The target is Kbp, a bacterial potassium binding protein: MALADKYGDVLGLAQQLGVKNGNWKEEGGKIHMWGTTDYQLQANQLWDKIKEHPGWENEVVADIKADKKDIFGTYTVASGDTLSKLAKRFYGDAMKYPAIFEANRDVLKDPDKIQVGQTLNIPNP

The starting design is a 94-residue minibinder: SILREMRVLLDEIAASRDPTTRMRKLDSVGYRLLLFMAQLRRRGENASTPSIRAFHAAIARIKFEGPASDADARELQRIFDLLVRDFPEDYFSQ

Computed backbone of the complex, before any changes:
Amino acid sequence: MALADKYGDVLGLAQQLGVKNGNWKEEGGKIHMWGTTDYQLQANQLWDKIKEHPGWENEVVADIKADKKDIFGTYTVASGDTLSKLAKRFYGDAMKYPAIFEANRDVLKDPDKIQVGQTLNIPNP
Amino acid sequence: SILREMRVLLDEIAASRDPTTRMRKLDSVGYRLLLFMAQLRRRGENASTPSIRAFHAAIARIKFEGPASDADARELQRIFDLLVRDFPEDYFSQ
């Protein structure tokens, strides 16, 4: 079975994320992938998708870069979200939510005032 | 005062039946604790008293285990009462 079929979910996600200067090829029993995402969050999403596949260490050679920016990524608030939940999701620590709040003081007066559909900047950890 | 604002938020958490609302307001309570601790530090006062540490730890536990239960809301109010006893002037000030 071709590796491009097995890792088709990764390739599809890269397309959805708008990866720049990206491509892939199968060579030497491995799938080689490369490209540049706008934010580190997107690069991490691609790596997480790769790592969902058992045996990826022996099958994938990836060179995924992110442009250098102060912002880790952007996120649109969904139902049930809190800044603490976002901090847990993006930083692994719910108590780091003040960083998200401070990065969005132009649109947030208080941490509890997030609204569904609102786009927030997620600063680099 | 920051402490009176925290009291209002804790009362709202206790009155709410919506888990998401409780957790959002807990973010606002936690942020105010950080502001209060910064005030204490600027005045050269201890920002790590047993009551402050207990309140911070309760917030952290609830965020890790969440969502906040009715028992959690009562526990936060109880610990906050101890914090106010340590800082009565800050609580009763304008």

The site on Kbp comprises a loop running into a helix (G80 to K88), a largely hydrophobic patch (M95, Y97, P98 and F101) bordered by E102, and an acidic loop carrying D110, P111 and D112. The binder lays helix 2 across these features, while helix 3 rests against target S84 and M95. Structures and outcomes alike are computed rather than measured, with each effect on binding judged from a modelled interface. Every swap is made in the binder, and each candidate is compared with the running best, initially the starting design.

The first candidate, D27E, has much lower predicted affinity. Binder D27 hydrogen-bonds to the backbone of target L83 and S84 and to the S84 side chain, an arrangement typical of a carboxylate capping the start of a helix. Glutamate keeps the charge but yields no reliable bound structure, suggesting that its extra methylene overshoots these partners.

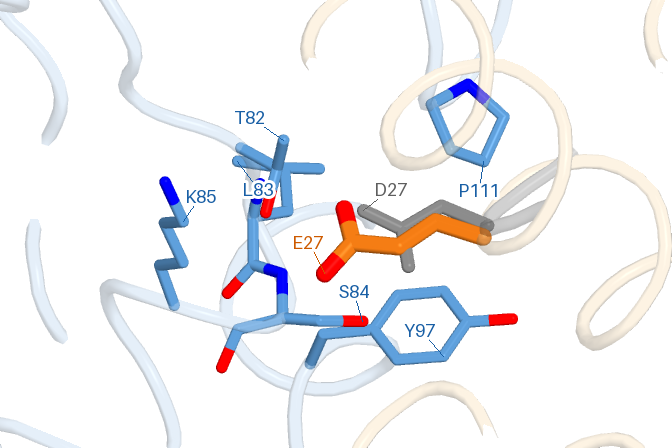
D27E is overlaid on the earlier pose, with the old side chain gray, the new one orange and target residues, including L83, S84 and Y97, blue. These views use one predicted model apiece and draw its polar contacts as dashes; only those that persist from model to model count as bonds in the text.

G30Q is predicted to impair binding severely. Binder G30, in helix 2, only grazes target Y97, and with glutamine there the binder cannot be placed with confidence. The absence of a side chain may be what lets the helix approach the ring.

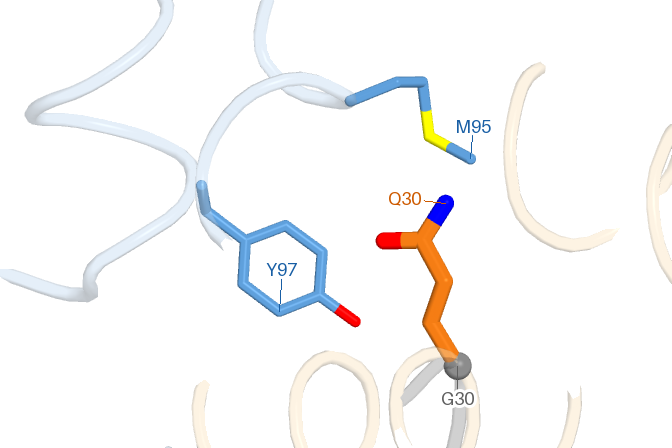
G30Q is superimposed on the earlier pose beside target M95 and Y97.

With R24Y, predicted binding is greatly reduced. From helix 2, the arginine hydrogen-bonds to the backbone of target D81 and lies against T82, D112 and I114. No dependable pose emerges for tyrosine, whose rigid, neutral ring is probably a poor substitute for a flexible cation between acidic loops.

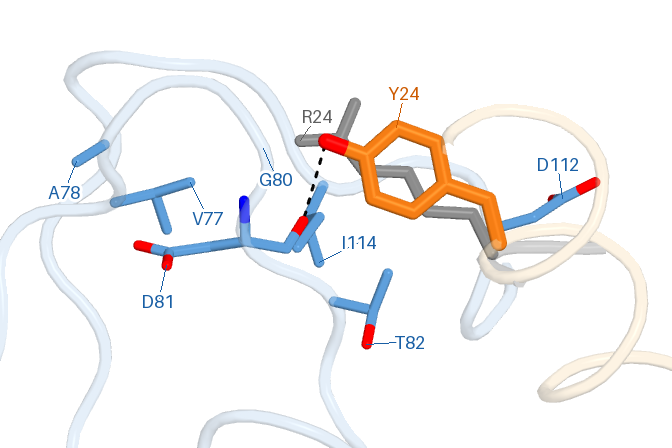
R24Y is shown among target D81, T82, D112 and I114.

The swap D27S comes out far behind in the prediction, and the binder's placement is uncertain. Serine can form hydrogen bonds, but it is shorter than aspartate and uncharged, so it presumably cannot reproduce the hold on target L83 and S84.

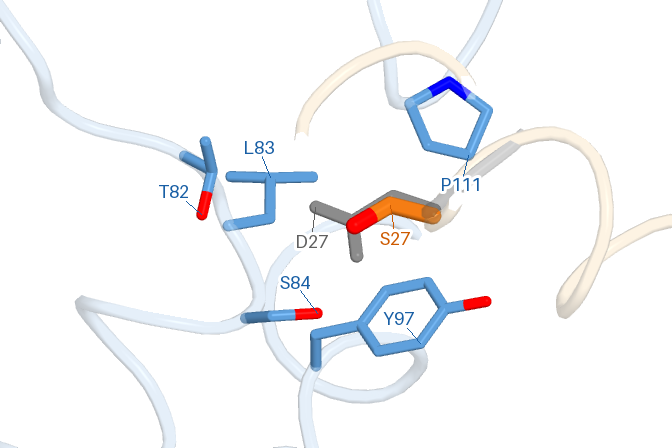
D27S is laid over the earlier pose near target L83, S84 and Y97.

Pairing S28P with Y31S in helix 2 gives much lower predicted affinity. Binder S28 hydrogen-bonds to target D110 and D112, while binder Y31 covers target P98, F101 and P111 and hydrogen-bonds to E102. The candidate has no trustworthy pose. Proline may distort the helix and serine may leave the patch uncovered, but their effects cannot be separated.

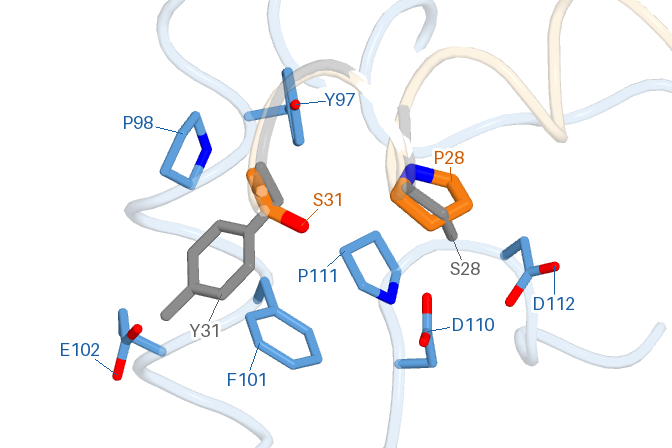
S28P and Y31S are overlaid on the earlier pose with target P98, F101, E102, D110 and D112.

For G30N, predicted binding is sharply reduced, and no convincing complex forms. Asparagine is shorter than glutamine yet fares similarly, which supports the inference that there is little room where the glycine meets target Y97.

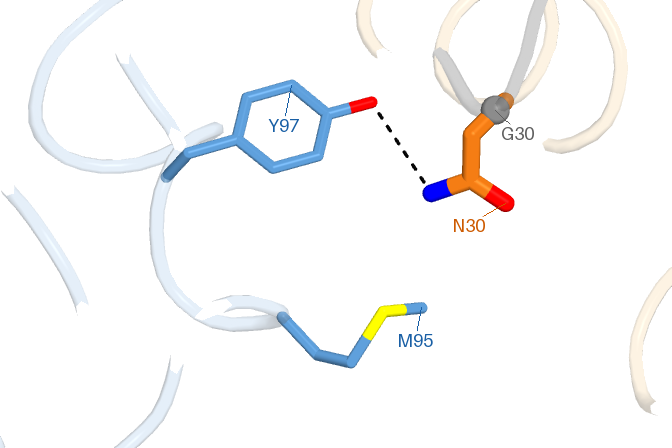
G30N appears next to target M95 and Y97.

S28E is predicted to impair binding greatly. It replaces a small hydroxyl group, bonded to target D110 and D112, with a longer, negatively charged side chain. Repulsion and crowding are both plausible, although the resulting structure is too uncertain to distinguish them.

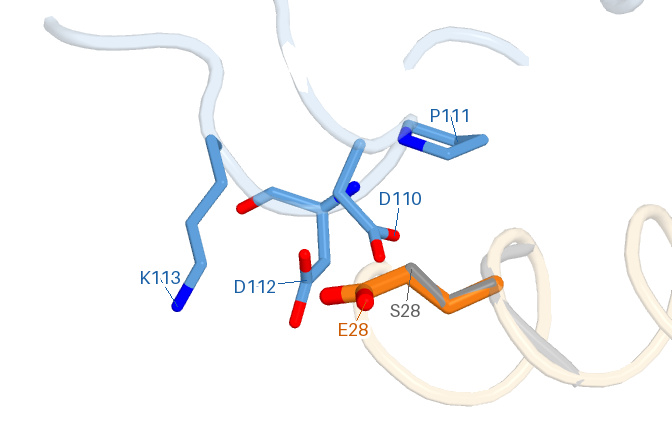
S28E is set on the earlier pose beside target D110, P111 and D112.

F87H comes out ahead in the prediction and becomes the running best. This binder position lies in a loop, where neither phenylalanine nor histidine keeps a steady contact with Kbp, so the contacts do not explain the gain.

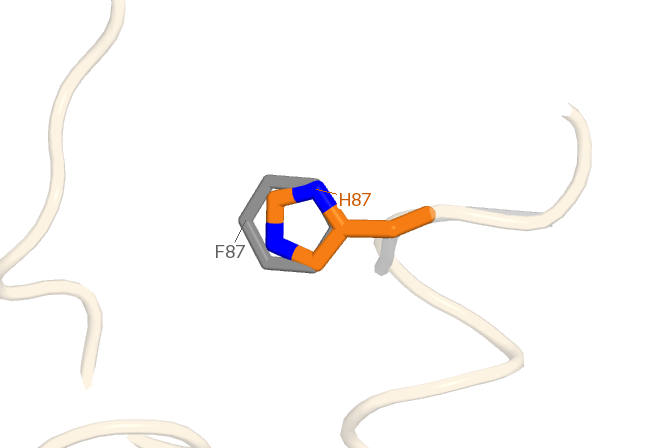
F87H is shown with no target residue near enough to draw.

With Y31M, predicted affinity is far lower. Methionine retains the hydrogen bond from the binder backbone to target Y97 and still touches F101 and P111, but the packing against P98 and the bond to E102 disappear. Binder S28 also loses its bond to the side chain of target D112. Hydrophobicity alone seems insufficient at a position where tyrosine supplies both a broad ring and a polar tip.

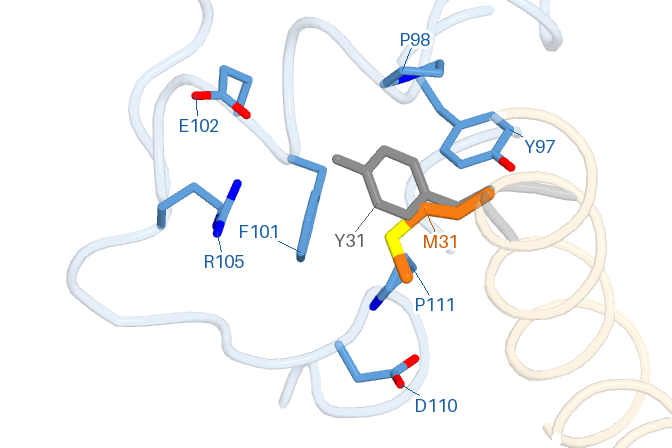
Y31M is seen against target Y97, P98, F101, E102 and P111.

F64H leaves predicted binding essentially unchanged and is not kept. The phenylalanine, in helix 3, merely brushes target K88, and histidine makes no lasting contact, so there is apparently little to lose.

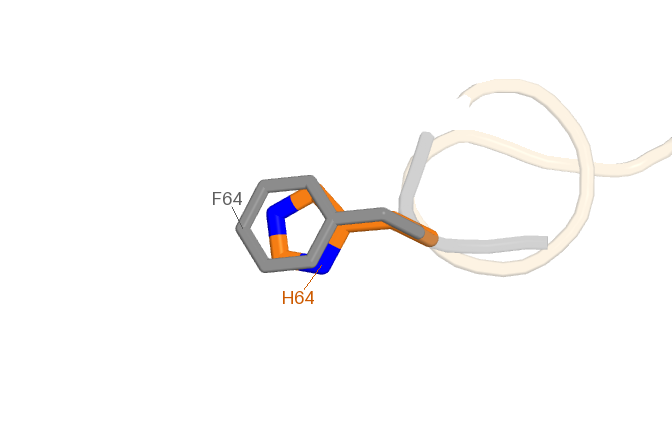
F64H is pictured without target residues, none being close enough to draw.

K63L is predicted to improve binding and joins F87H in the running best. In helix 3, the lysine hydrogen-bonds to target S84 and rests on S84 and M95, whereas leucine sits against S84 and Y97. A nonpolar side chain may suit the neighbourhood of that ring better than a charged one. The interface also shifts elsewhere: the backbone of binder F64 gains a hydrogen bond to target K88, binder R24 switches from the backbone of target D81 to that of D112, and binder S28 loses its bonds to target D112. The benefit therefore need not be purely local.

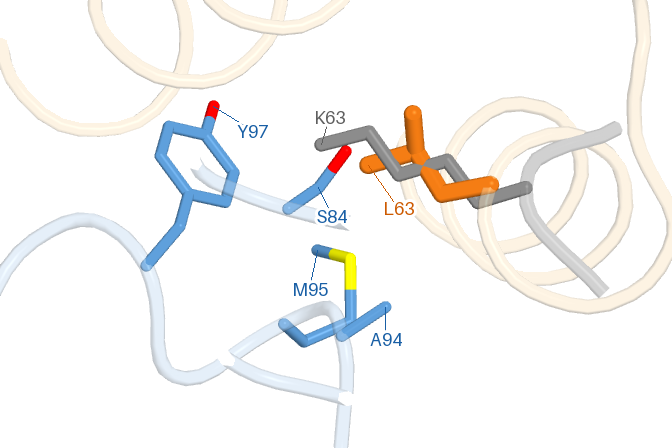
K63L is drawn with target S84, A94, M95 and Y97.

The D27M candidate falls far behind in the prediction and has no well-defined binding mode. Methionine lacks the carboxylate that engages target L83 and S84, and would probably leave their polar groups without a partner.

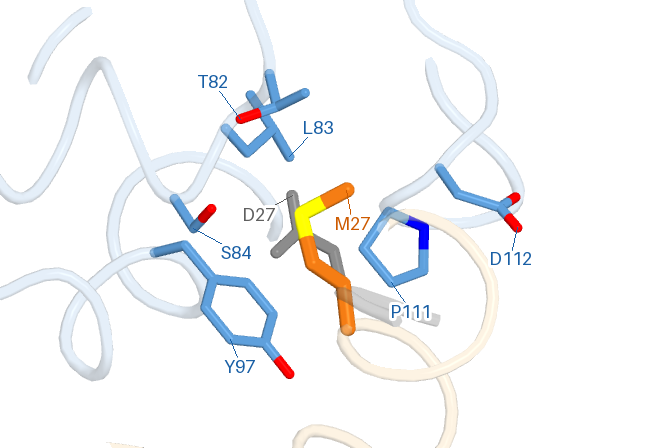
D27M is shown near target T82, L83, S84 and Y97.

After L63M, predicted binding is about the same, so leucine stays. Methionine touches the same target residues, S84 and Y97, while binder R24 returns from the backbone of target D112 to that of D81 and binder S28 regains its bond to the D112 backbone. Either nonpolar side chain appears adequate here.

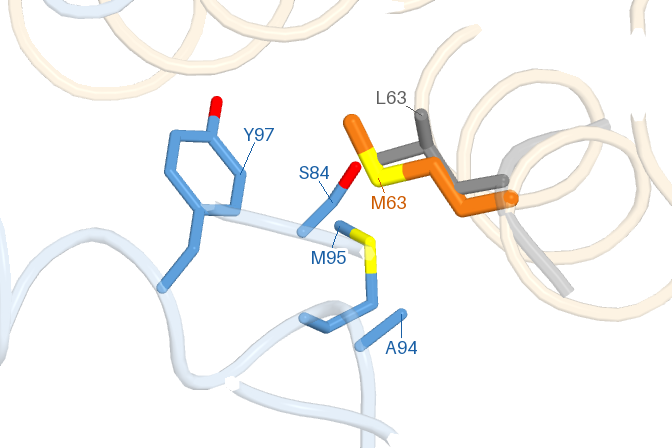
L63M appears alongside target S84, M95 and Y97.

D27N gives much lower predicted affinity. Asparagine nevertheless preserves the hydrogen bonds to target L83, S84 and Y97, losing only the packing against S84, while binder R24 moves from the backbone of target D112 to that of D81. Since the shape and bonding are so similar, the missing charge is the likely cause: a carboxylate is generally a stronger partner than an amide for the exposed NH groups at the start of a helix. Taken with D27E, this suggests that both charge and length matter.

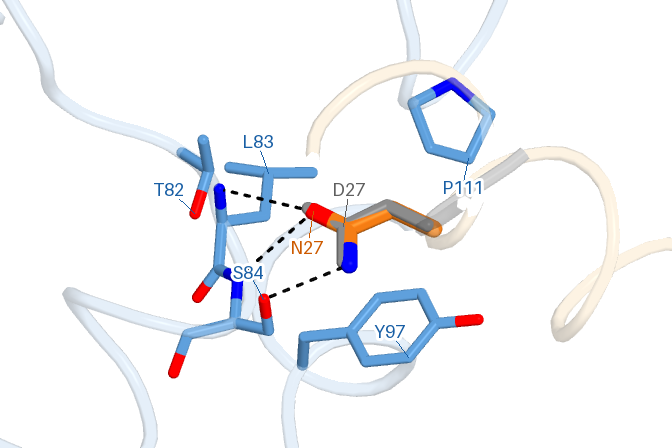
D27N is viewed with target L83, S84 and Y97.

Together, G30M and N46D greatly reduce predicted binding. Unlike glycine, methionine presses against target M95 as well as Y97, but binder L34 loses contact with target P98 and binder L63 with target Y97. Binder R24 and S28 revert to their starting hydrogen bonds. Binder position 46, in a loop, has no steady contact before or after. The methionine may wedge the surfaces apart, consistent with the other G30 swaps, although an effect of N46D cannot be excluded.

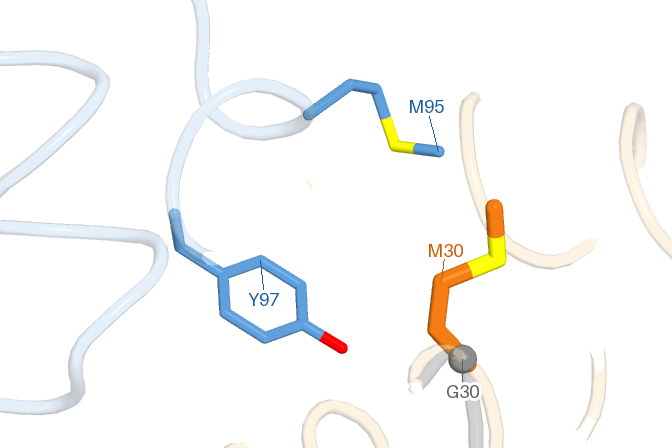
G30M is shown beside target M95 and Y97.

With F64Q and A71D, predicted binding is improved, and both swaps enter the running best. Glutamine keeps the backbone hydrogen bond and packing that phenylalanine makes with target K88, and it adds contact with A94 and hydrogen bonds to the backbone of G92 and A94. Binder position 71, in helix 4, does not steadily engage Kbp as either residue. An amide suits an exposed stretch of backbone, which offers a plausible explanation, but neither swap is tested alone.

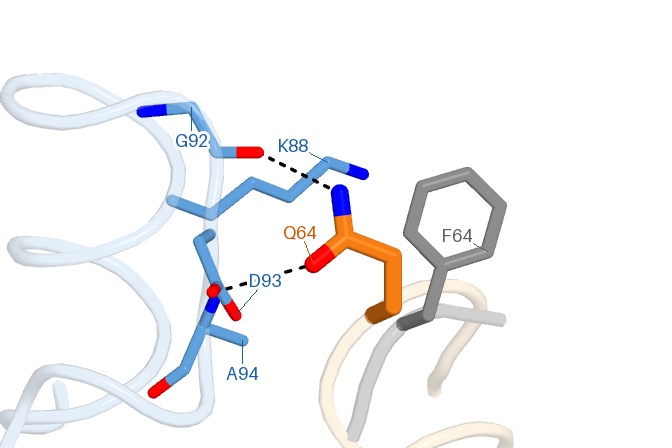
F64Q is drawn with target K88, G92, D93 and A94.

Y31K comes out far behind in the prediction, with no credible docked arrangement. Lysine could in principle pair with target E102, but, like methionine, it lacks the ring that spans target P98, F101 and P111, and its charge is probably ill suited to that surface.

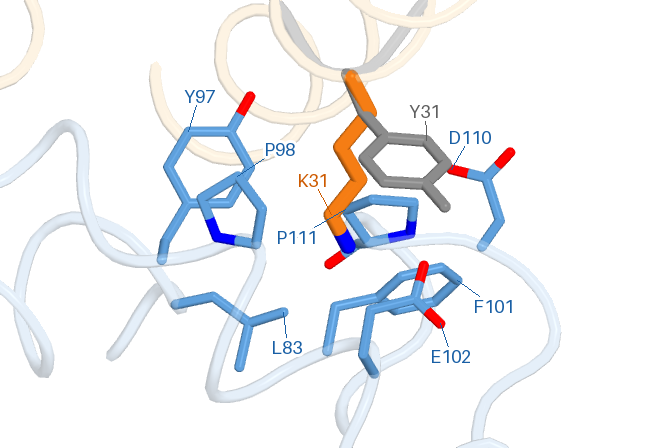
Y31K is overlaid on the earlier pose among target P98, F101, E102 and P111.

The best design overall carries K63L, F64Q, A71D and F87H, and has a confidently modelled interface and much higher predicted affinity than the start: SILREMRVLLDEIAASRDPTTRMRKLDSVGYRLLLFMAQLRRRGENASTPSIRAFHAAIARILQEGPASDDDARELQRIFDLLVRDHPEDYFSQ

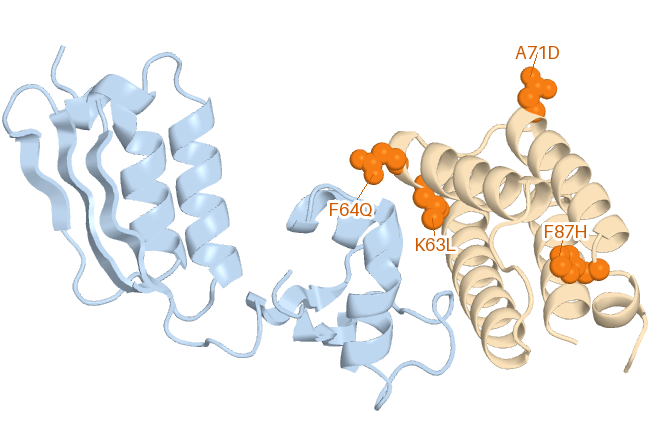
The whole final complex shows Kbp in pale blue and the binder in pale orange, with side chains that differ from the start as orange spheres.

The predictions favor a binder anchored by helix 2. It needs aspartate at position 27 to meet target L83 and S84, and tyrosine at 31 to cover target P98, F101 and P111 while reaching E102. Glycine is preferred at binder position 30, next to target Y97. On thinner evidence, arginine at 24 and serine at 28 suit the acidic loops, where binder K25 and R32, both untested, form salt bridges with target D112 and D110, respectively.

Helix 3 offers more latitude. The predictions favor leucine or methionine at binder position 63, against target S84 and Y97, and glutamine at 64, tested only with A71D, facing the backbone of target G92 and A94. Histidine at binder position 87 is favored for reasons the contacts do not reveal. The changes to avoid are lengthening or neutralizing binder D27, adding bulk at G30, removing the ring of Y31, and pointing an acidic side chain toward target D110 and D112.